Researcher: The target is a nucleotidyltransferase family protein from Bifidobacterium: MTIKLDNGKLASIVKQYGVAELYVFGSVARDEALPDSDVDLLYRLKPGATLGMLSRQQLIDDLQHLFGREVSLLSYDSLIRHAQKSRASRMFLEHITPDLIRIV

The starting nanobody, numbered sequentially along its chain, is: QVQLQESGGGLVQPGGSLRLSCAASGSISSIKSMGWYRQAPGKQREQVATIASSGTTNYADSVKGRFTISRDNAKNTVYLQMNSLKPEDTAVYYCNALLTDSSGDLLLSWGQGTQVTVSS

Predicted complex (target, then binder):
């Protein structure tokens, strides 16, 4: 199966926000997505970069426009930190890690 | 259109070796990365190994030292050399590619899979 992820704009979009790495996970990464499935994304920022709530929402909006689908966006570094404190977060991180596909 | 075709799966005894191949064909401008994933019965598909156009590789901890991913850019082909195979390596192995097609679109493409069975 082949899924279109980008029409040439993805790298420039995420660069504006200081994103160093972007991964797809979930149904898209497992080749289980339906035509209207959400795109689940995990990001890491460049060292020293920050992403505030307004900028994160703008990035989500830009990615939703690009993909034509709803986007769920999670911070990898934030998830790693929470996994140290929460069994639920640790189980979630362990669940998604095998299906991560780097797209940036 | 883009297609991925895996080959090289089969039945092998524990300790044995197999070499998987995955060829990408169709209207391809460039390949950013290729990878091997596997799915055992009742489990989710998991990453085994990836190789970027830069040559950078990544491996799952469970296969490090036993599996080697490599690529032939001229053939748009990726290989997985699988040594010291164990019963827990039994799965359907899938290839994927993150690529730019001839129209400039970024695509994620999957093969149909090849069965690897490691049985004593």
């Amino acid at each position: 199966m082949t899924i279109k992820l980008d029409n040439g704009k993805l790298a420039s979009i995420v660069k504006q926000y200081g994103v160093a790495e972007l991964y797809v996970f979930g149904s898209v990464a497992r080749d289980e997505a339906l035509p209207d499935s959400d795109v689940d994304l995990l990001y890491r920022l460049k060292p020293g970069a920050t992403l505030g709530m307004l900028s994160r929402q703008q990035l989500i909006d830009d990615l939703q426009h690009l993909f034509g689908r709803e986007v769920s966006l999670l911070s990898y570094d934030s998830l790693i930190r929470h996994a140290q404190k929460s069994r639920a977060s640790r189980m979630f991180l362990e669940h998604i890690t095998p299906d991560l596909i780097r797209i940036v | 259109q883009v297609q991925l075709q895996e080959s090289g799966g089969g039945l092998v005894q524990p300790g044995g070796s197999l070499r998987l191949s995955c060829a990408a064909s169709g209207s391809i401008s460039s390949i950013k990365s290729m990878g091997w994933y596997r799915q055992a019965p009742g489990k989710q598909r998991e990453q085994v190994a990836t190789i970027a156009s830069s040559g950078t590789t990544n491996y799952a901890d469970s296969v490090k030292g036993r599996f080697t991913i490599s690529r032939d850019n001229a053939k748009n082909t990726v290989y997985l050399q699988m040594n010291s195979l164990k019963p827990e390596d039994t799965a359907v192995y899938y290839c994927n590619a993150l690529l730019t097609d001839s129209s400039g679109d970024l695509l994620l493409s999957w093969g149909q899979g090849t069965q690897v069975t490691v049985s004593s």

Modeller: All structures and effects on binding here are computed, not measured.

Researcher: What does L106F, in the binder's CDR3 loop, do?

Modeller: The starting design has no reliable placement on the target, so L106 has no contacts to describe. The candidate is a poorer predicted binder and is dropped. It has no settled pose either, which leaves the reason unclear.

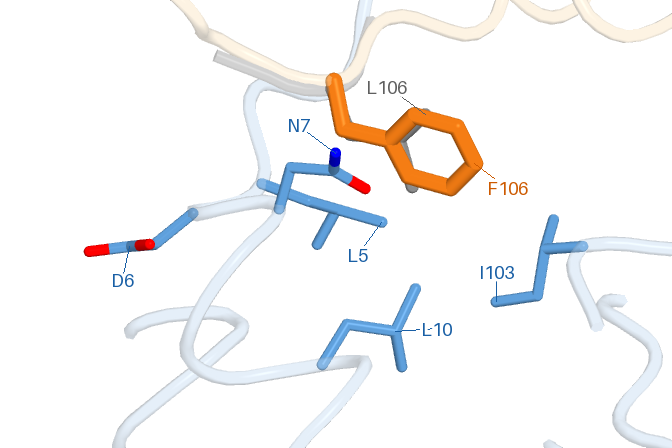
Binder swap L106F, with the old side chain gray, the new one orange, and target residues including L5, N7 and I103 blue. In every panel, a dashed line is a polar contact in that particular model; the discussion ignores those that don't recur across predictions.

Researcher: And L98F, also in CDR3?

Modeller: L98 likewise has no defined partners. By the model, this candidate is less likely to bind, again with no dependable structure to explain why. The starting design remains the parent sequence.

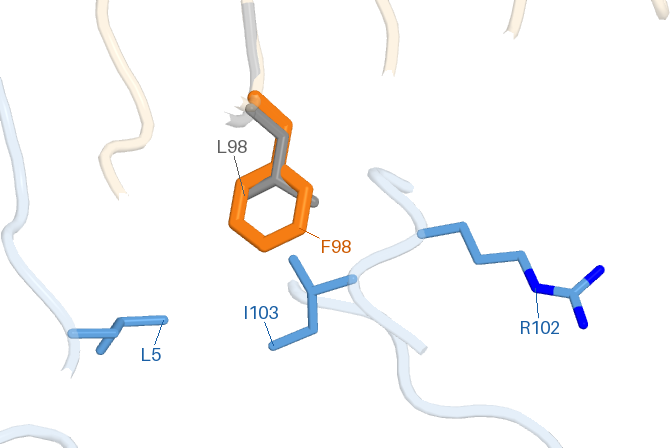
Binder swap L98F beside target L5, R102 and I103.

Researcher: What about D105F in the same loop?

Modeller: The aspartate has no assignable contacts. Replacing it gives a far better predicted binder, which becomes the parent sequence. A clear pose appears, with F105 lying against target K4, L5 and D6. Plausibly, losing a negative charge near target D6 helps, as does gaining a nonpolar surface to cover that strand.

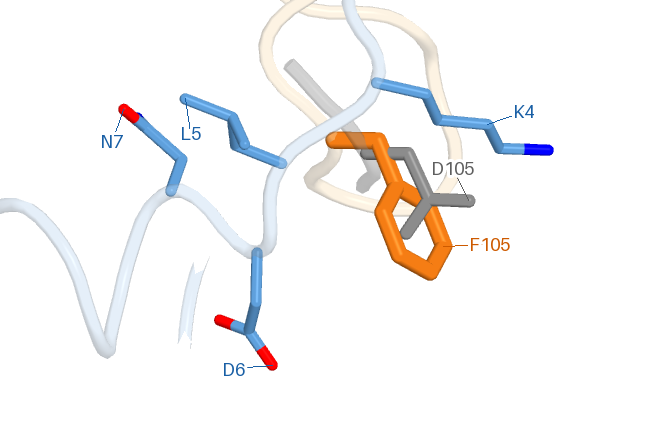
Binder swap D105F with target K4, L5, D6 and N7.

Researcher: How do G104L, L107R and L108F fare together in CDR3?

Modeller: Binder G104 and L108 form backbone hydrogen bonds with target N7 and I3, respectively. L108 also nestles against target I3 and I101, and L107 against target K4. The candidate is far less likely to bind, by the model, and is discarded. The pose is lost, perhaps because larger side chains disrupt the backbone pairing, though no single swap can be blamed.

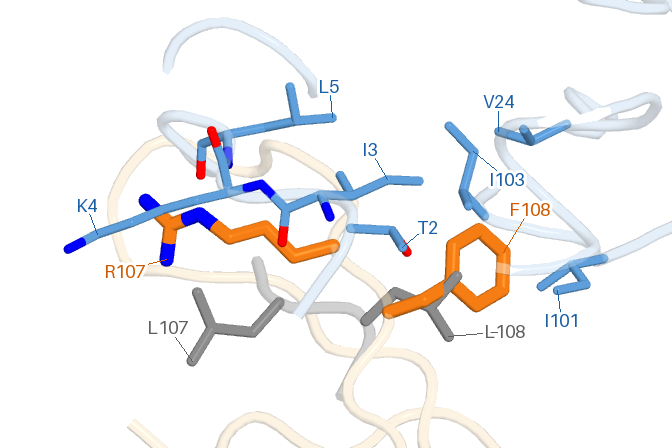
Binder swaps L108F and L107R laid onto the parent's pose, near target I3, K4 and I101.

Researcher: What happens with S30R in CDR1?

Modeller: S30 makes no lasting contact with the target. The candidate is about as likely to bind, by the model, so the parent sequence stays. The arginine finds no steady partner either, which probably explains the indifference.

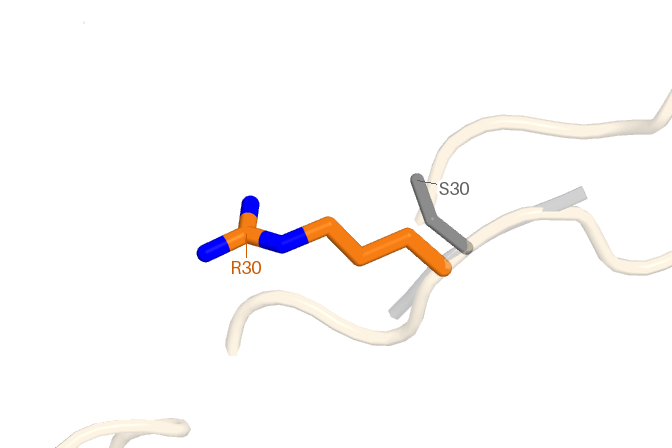
Binder swap S30R, with no target residue near enough to draw.

Researcher: Suppose CDR3 takes L98F, L106M and L108T.

Modeller: Binder L98 and L106 both touch target I103, and L106 meets target L5 through both packing and a backbone hydrogen bond. L108 holds target I3 and I101. This is a far poorer predicted binder and is not kept. No reliable pose remains, suggesting that these leucines' combined nonpolar fit matters, although their separate roles are unresolved.

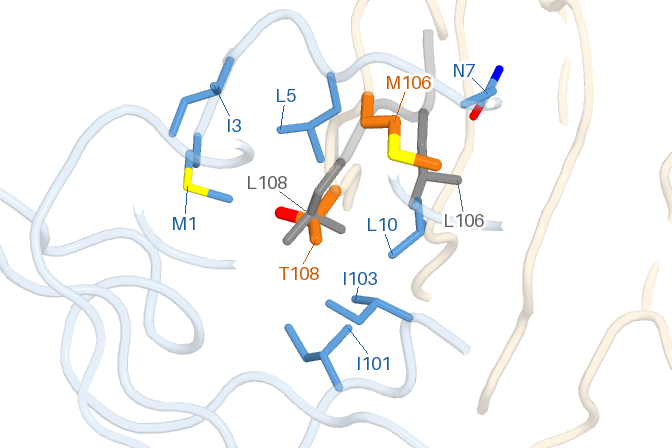
Binder swaps L106M and L108T among target I3, L5, I101 and I103.

Researcher: And L108P alone?

Modeller: L108 pairs with the backbone of target I3 while its side chain contacts I3 and I101. With proline, the model finds binding far less likely and cannot place the nanobody with confidence, so leucine stays. Proline lacks an amide hydrogen and fits strands poorly, so it probably breaks the pairing.

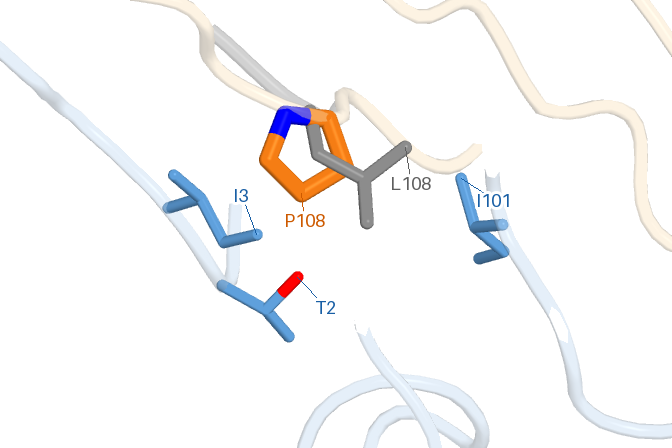
Binder swap L108P laid onto the parent's pose, beside target T2, I3 and I101.

Researcher: What about L107V next door?

Modeller: L107 rests on target K4. The candidate is a comparable predicted binder, and the parent sequence is unchanged. Valine only grazes target I3 and K4, so close packing here seems dispensable.

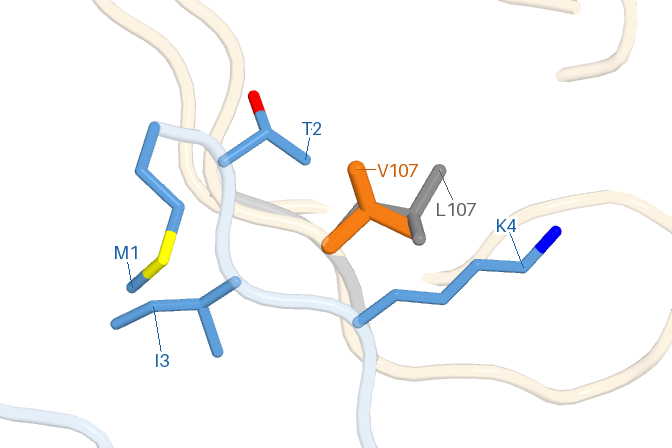
Binder swap L107V with target M1, T2, I3 and K4.

Researcher: What comes of combining S30R with the CDR3 swaps T100I and F105V?

Modeller: S30 has no steady partner, T100 just brushes target N7, and F105 covers target K4, L5 and D6. The result is a better predicted binder, and all three swaps enter the parent sequence. I100 now packs against target N7, V105 retains target K4 and L5, and binder R30 still has no stable contact. Fuller packing at 100 and valine's preference for strands may contribute, but neither is isolated.

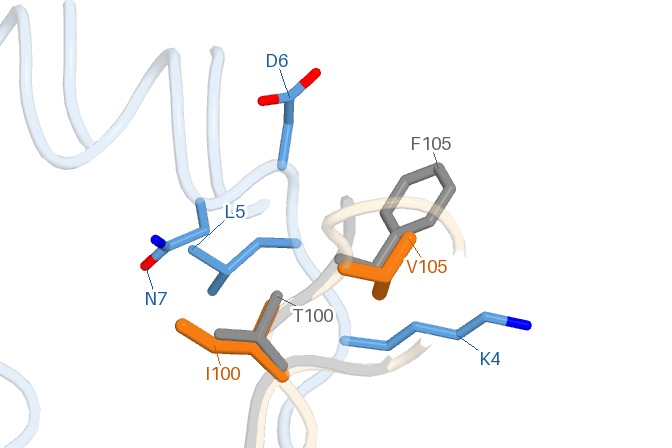
Binder swaps F105V and T100I along target K4, L5, D6 and N7.

Researcher: From that parent, what do G104A, L106I and L107Q do?

Modeller: G104 bonds to the backbone of target N7, and L106 to that of target L5 while packing against both residues. L107 leans on target K4. By the model, the candidate is far less likely to bind, and it is set aside without a dependable pose. The loop may need glycine's flexibility or leucine's shape, but the effects cannot be separated.

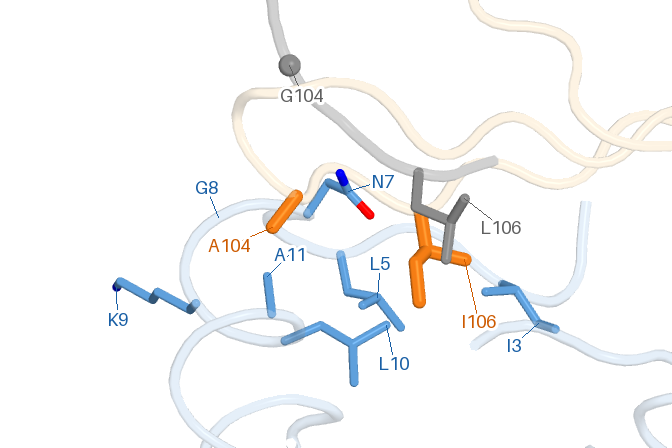
Binder swaps L106I and G104A laid onto the parent's pose, near target L5, N7 and L10.

Researcher: And G104A with L108K and S109D, all in CDR3?

Modeller: G104 pairs with target N7, L108 sits against target I3 and I101, and S109 has no consistent contact. A far poorer predicted binder results, so the parent sequence stands. No clear pose survives. A charged lysine between two target isoleucines could be costly, though either other swap might also matter.

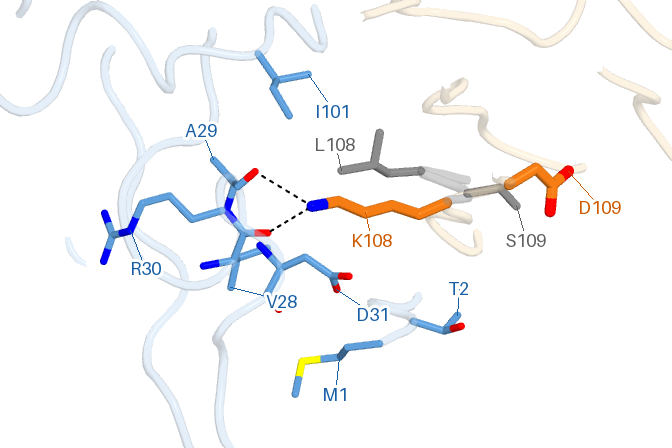
Binder swaps L108K and S109D near target T2, R30, D31 and I101.

Researcher: How about N96P, I100T and L108Y in that loop?

Modeller: N96 lightly touches target I101, I100 contacts target N7, and L108 engages target I3 and I101. Binding is far less likely, by the model, and the candidate is dropped with its placement uncertain. An earlier parent had a clear pose with T100, so proline's rigidity or tyrosine's bulk seems the likelier cause, without proof.

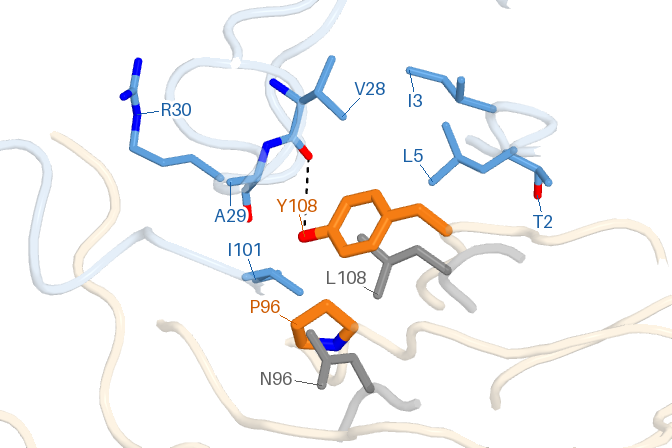
Binder swaps L108Y and N96P with target I3, V28 and I101.

Researcher: What does L106R do by itself?

Modeller: L106 lies against target L5 and N7 and bonds to the L5 backbone. Arginine makes a far poorer predicted binder, with no trustworthy pose, and is rejected. A long, charged side chain probably suits this partly nonpolar spot badly. Phenylalanine also lost ground in the starting design, so shape may matter too.

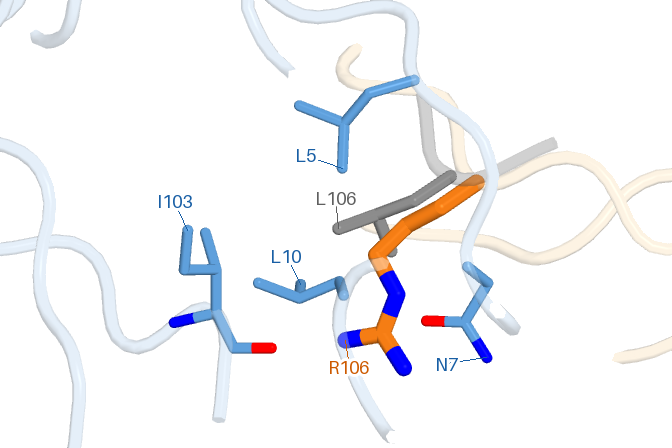
Binder swap L106R laid onto the parent's pose, among target L5, N7, L10 and I103.

Researcher: And I100L?

Modeller: I100 presses against target N7. The candidate is far less likely to bind, by the model, so isoleucine stays. The pose dissolves although the side chains are the same size. Isoleucine and the earlier threonine both branch at the beta carbon, unlike leucine, and that branching may steady the loop.

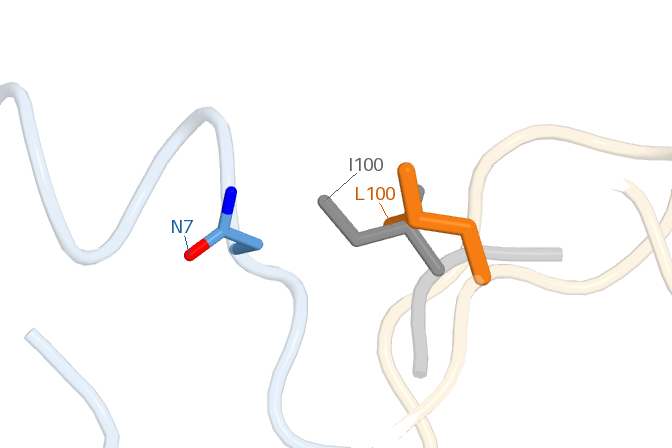
Binder swap I100L beside target N7.

Researcher: What about I100S?

Modeller: Starting from the same contact with target N7, this gives a far poorer predicted binder and is not carried forward. It has no settled pose. Serine is polar like threonine but lacks its methyl branch, which fits the idea that branching matters.

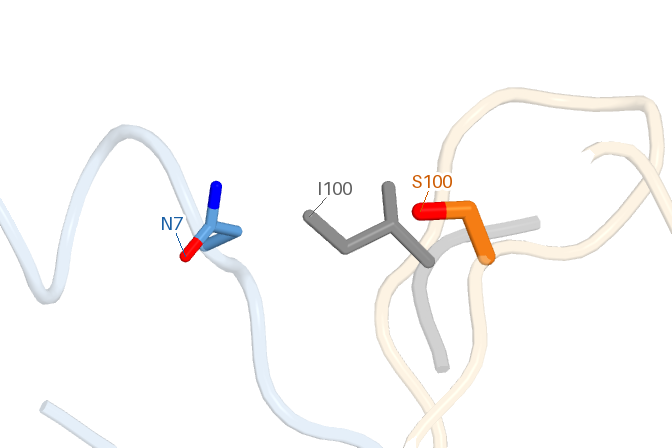
Binder swap I100S beside target N7.

Researcher: What happens with A52F in CDR2, plus V105L and L108N in CDR3?

Modeller: A52 has no regular partner, V105 touches target K4 and L5, and L108 holds target I3 and I101. The candidate is less likely to bind, by the model, and is not kept. It sits differently: F52 packs against target M91, F92 and H95, L105 has no steady contact, and N108 skims target S86, A88 and S89. The new aromatic contact may favor another site without making up for the lost strand contacts.

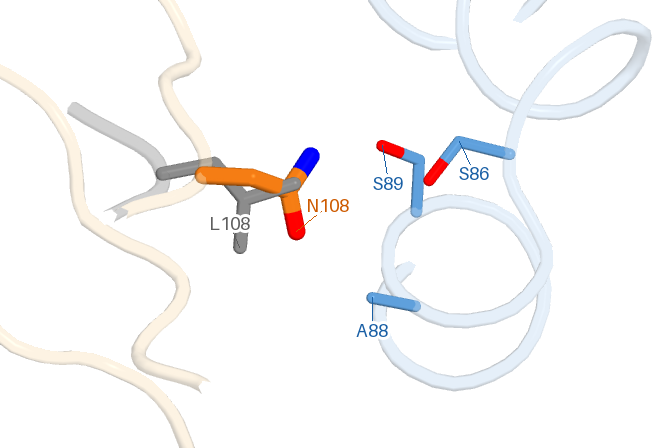
Binder swap L108N near target S86, A88 and S89, with the parent laid onto the candidate's pose.

Researcher: Which design is best overall?

Modeller: The one carrying S30R, T100I and D105V relative to the start. It is a far better predicted binder than the starting design, with a confidently modelled interface: QVQLQESGGGLVQPGGSLRLSCAASGSISRIKSMGWYRQAPGKQREQVATIASSGTTNYADSVKGRFTISRDNAKNTVYLQMNSLKPEDTAVYYCNALLIDSSGVLLLSWGQGTQVTVSS

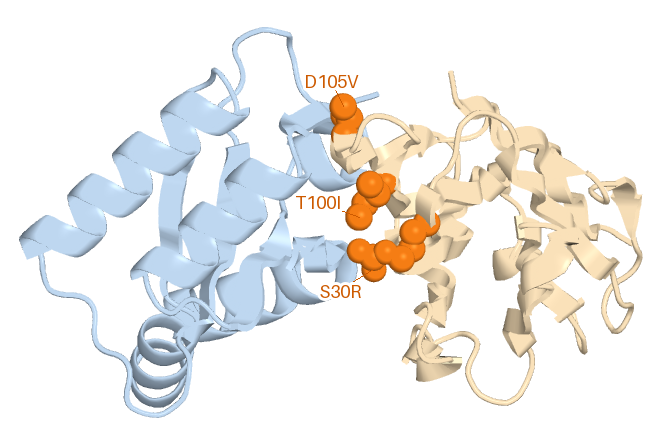
The whole final complex, with the target pale blue, the binder pale orange, and side chains that differ from the start as orange spheres.

Researcher: What does this target want from a binder?

Modeller: The predictions favor a CDR3 that runs along the target's N-terminal strand, with binder G104, L106 and L108 making backbone hydrogen bonds to target N7, L5 and I3. Leucines at 106 and 108 add nonpolar packing, as does binder L98 on target I103. Position 105 suits a nonpolar residue such as phenylalanine or valine. Position 100 appears to need beta branching, with isoleucine packing against target N7, while 107 accepts leucine or valine.

Around that core, CDR1 residue K32 hydrogen bonds to the backbone of target I103. In the binder's framework, R45 forms a salt bridge with target D31, and Q44, Q47 and W110 rest on target R30, P98 and D31, respectively. None of these is probed by a swap.

The predictions argue against aspartate at 105, arginine or phenylalanine at 106, phenylalanine at 98, proline at 108, and leucine or serine at 100. They also favor keeping G104, though that evidence comes only from combined swaps.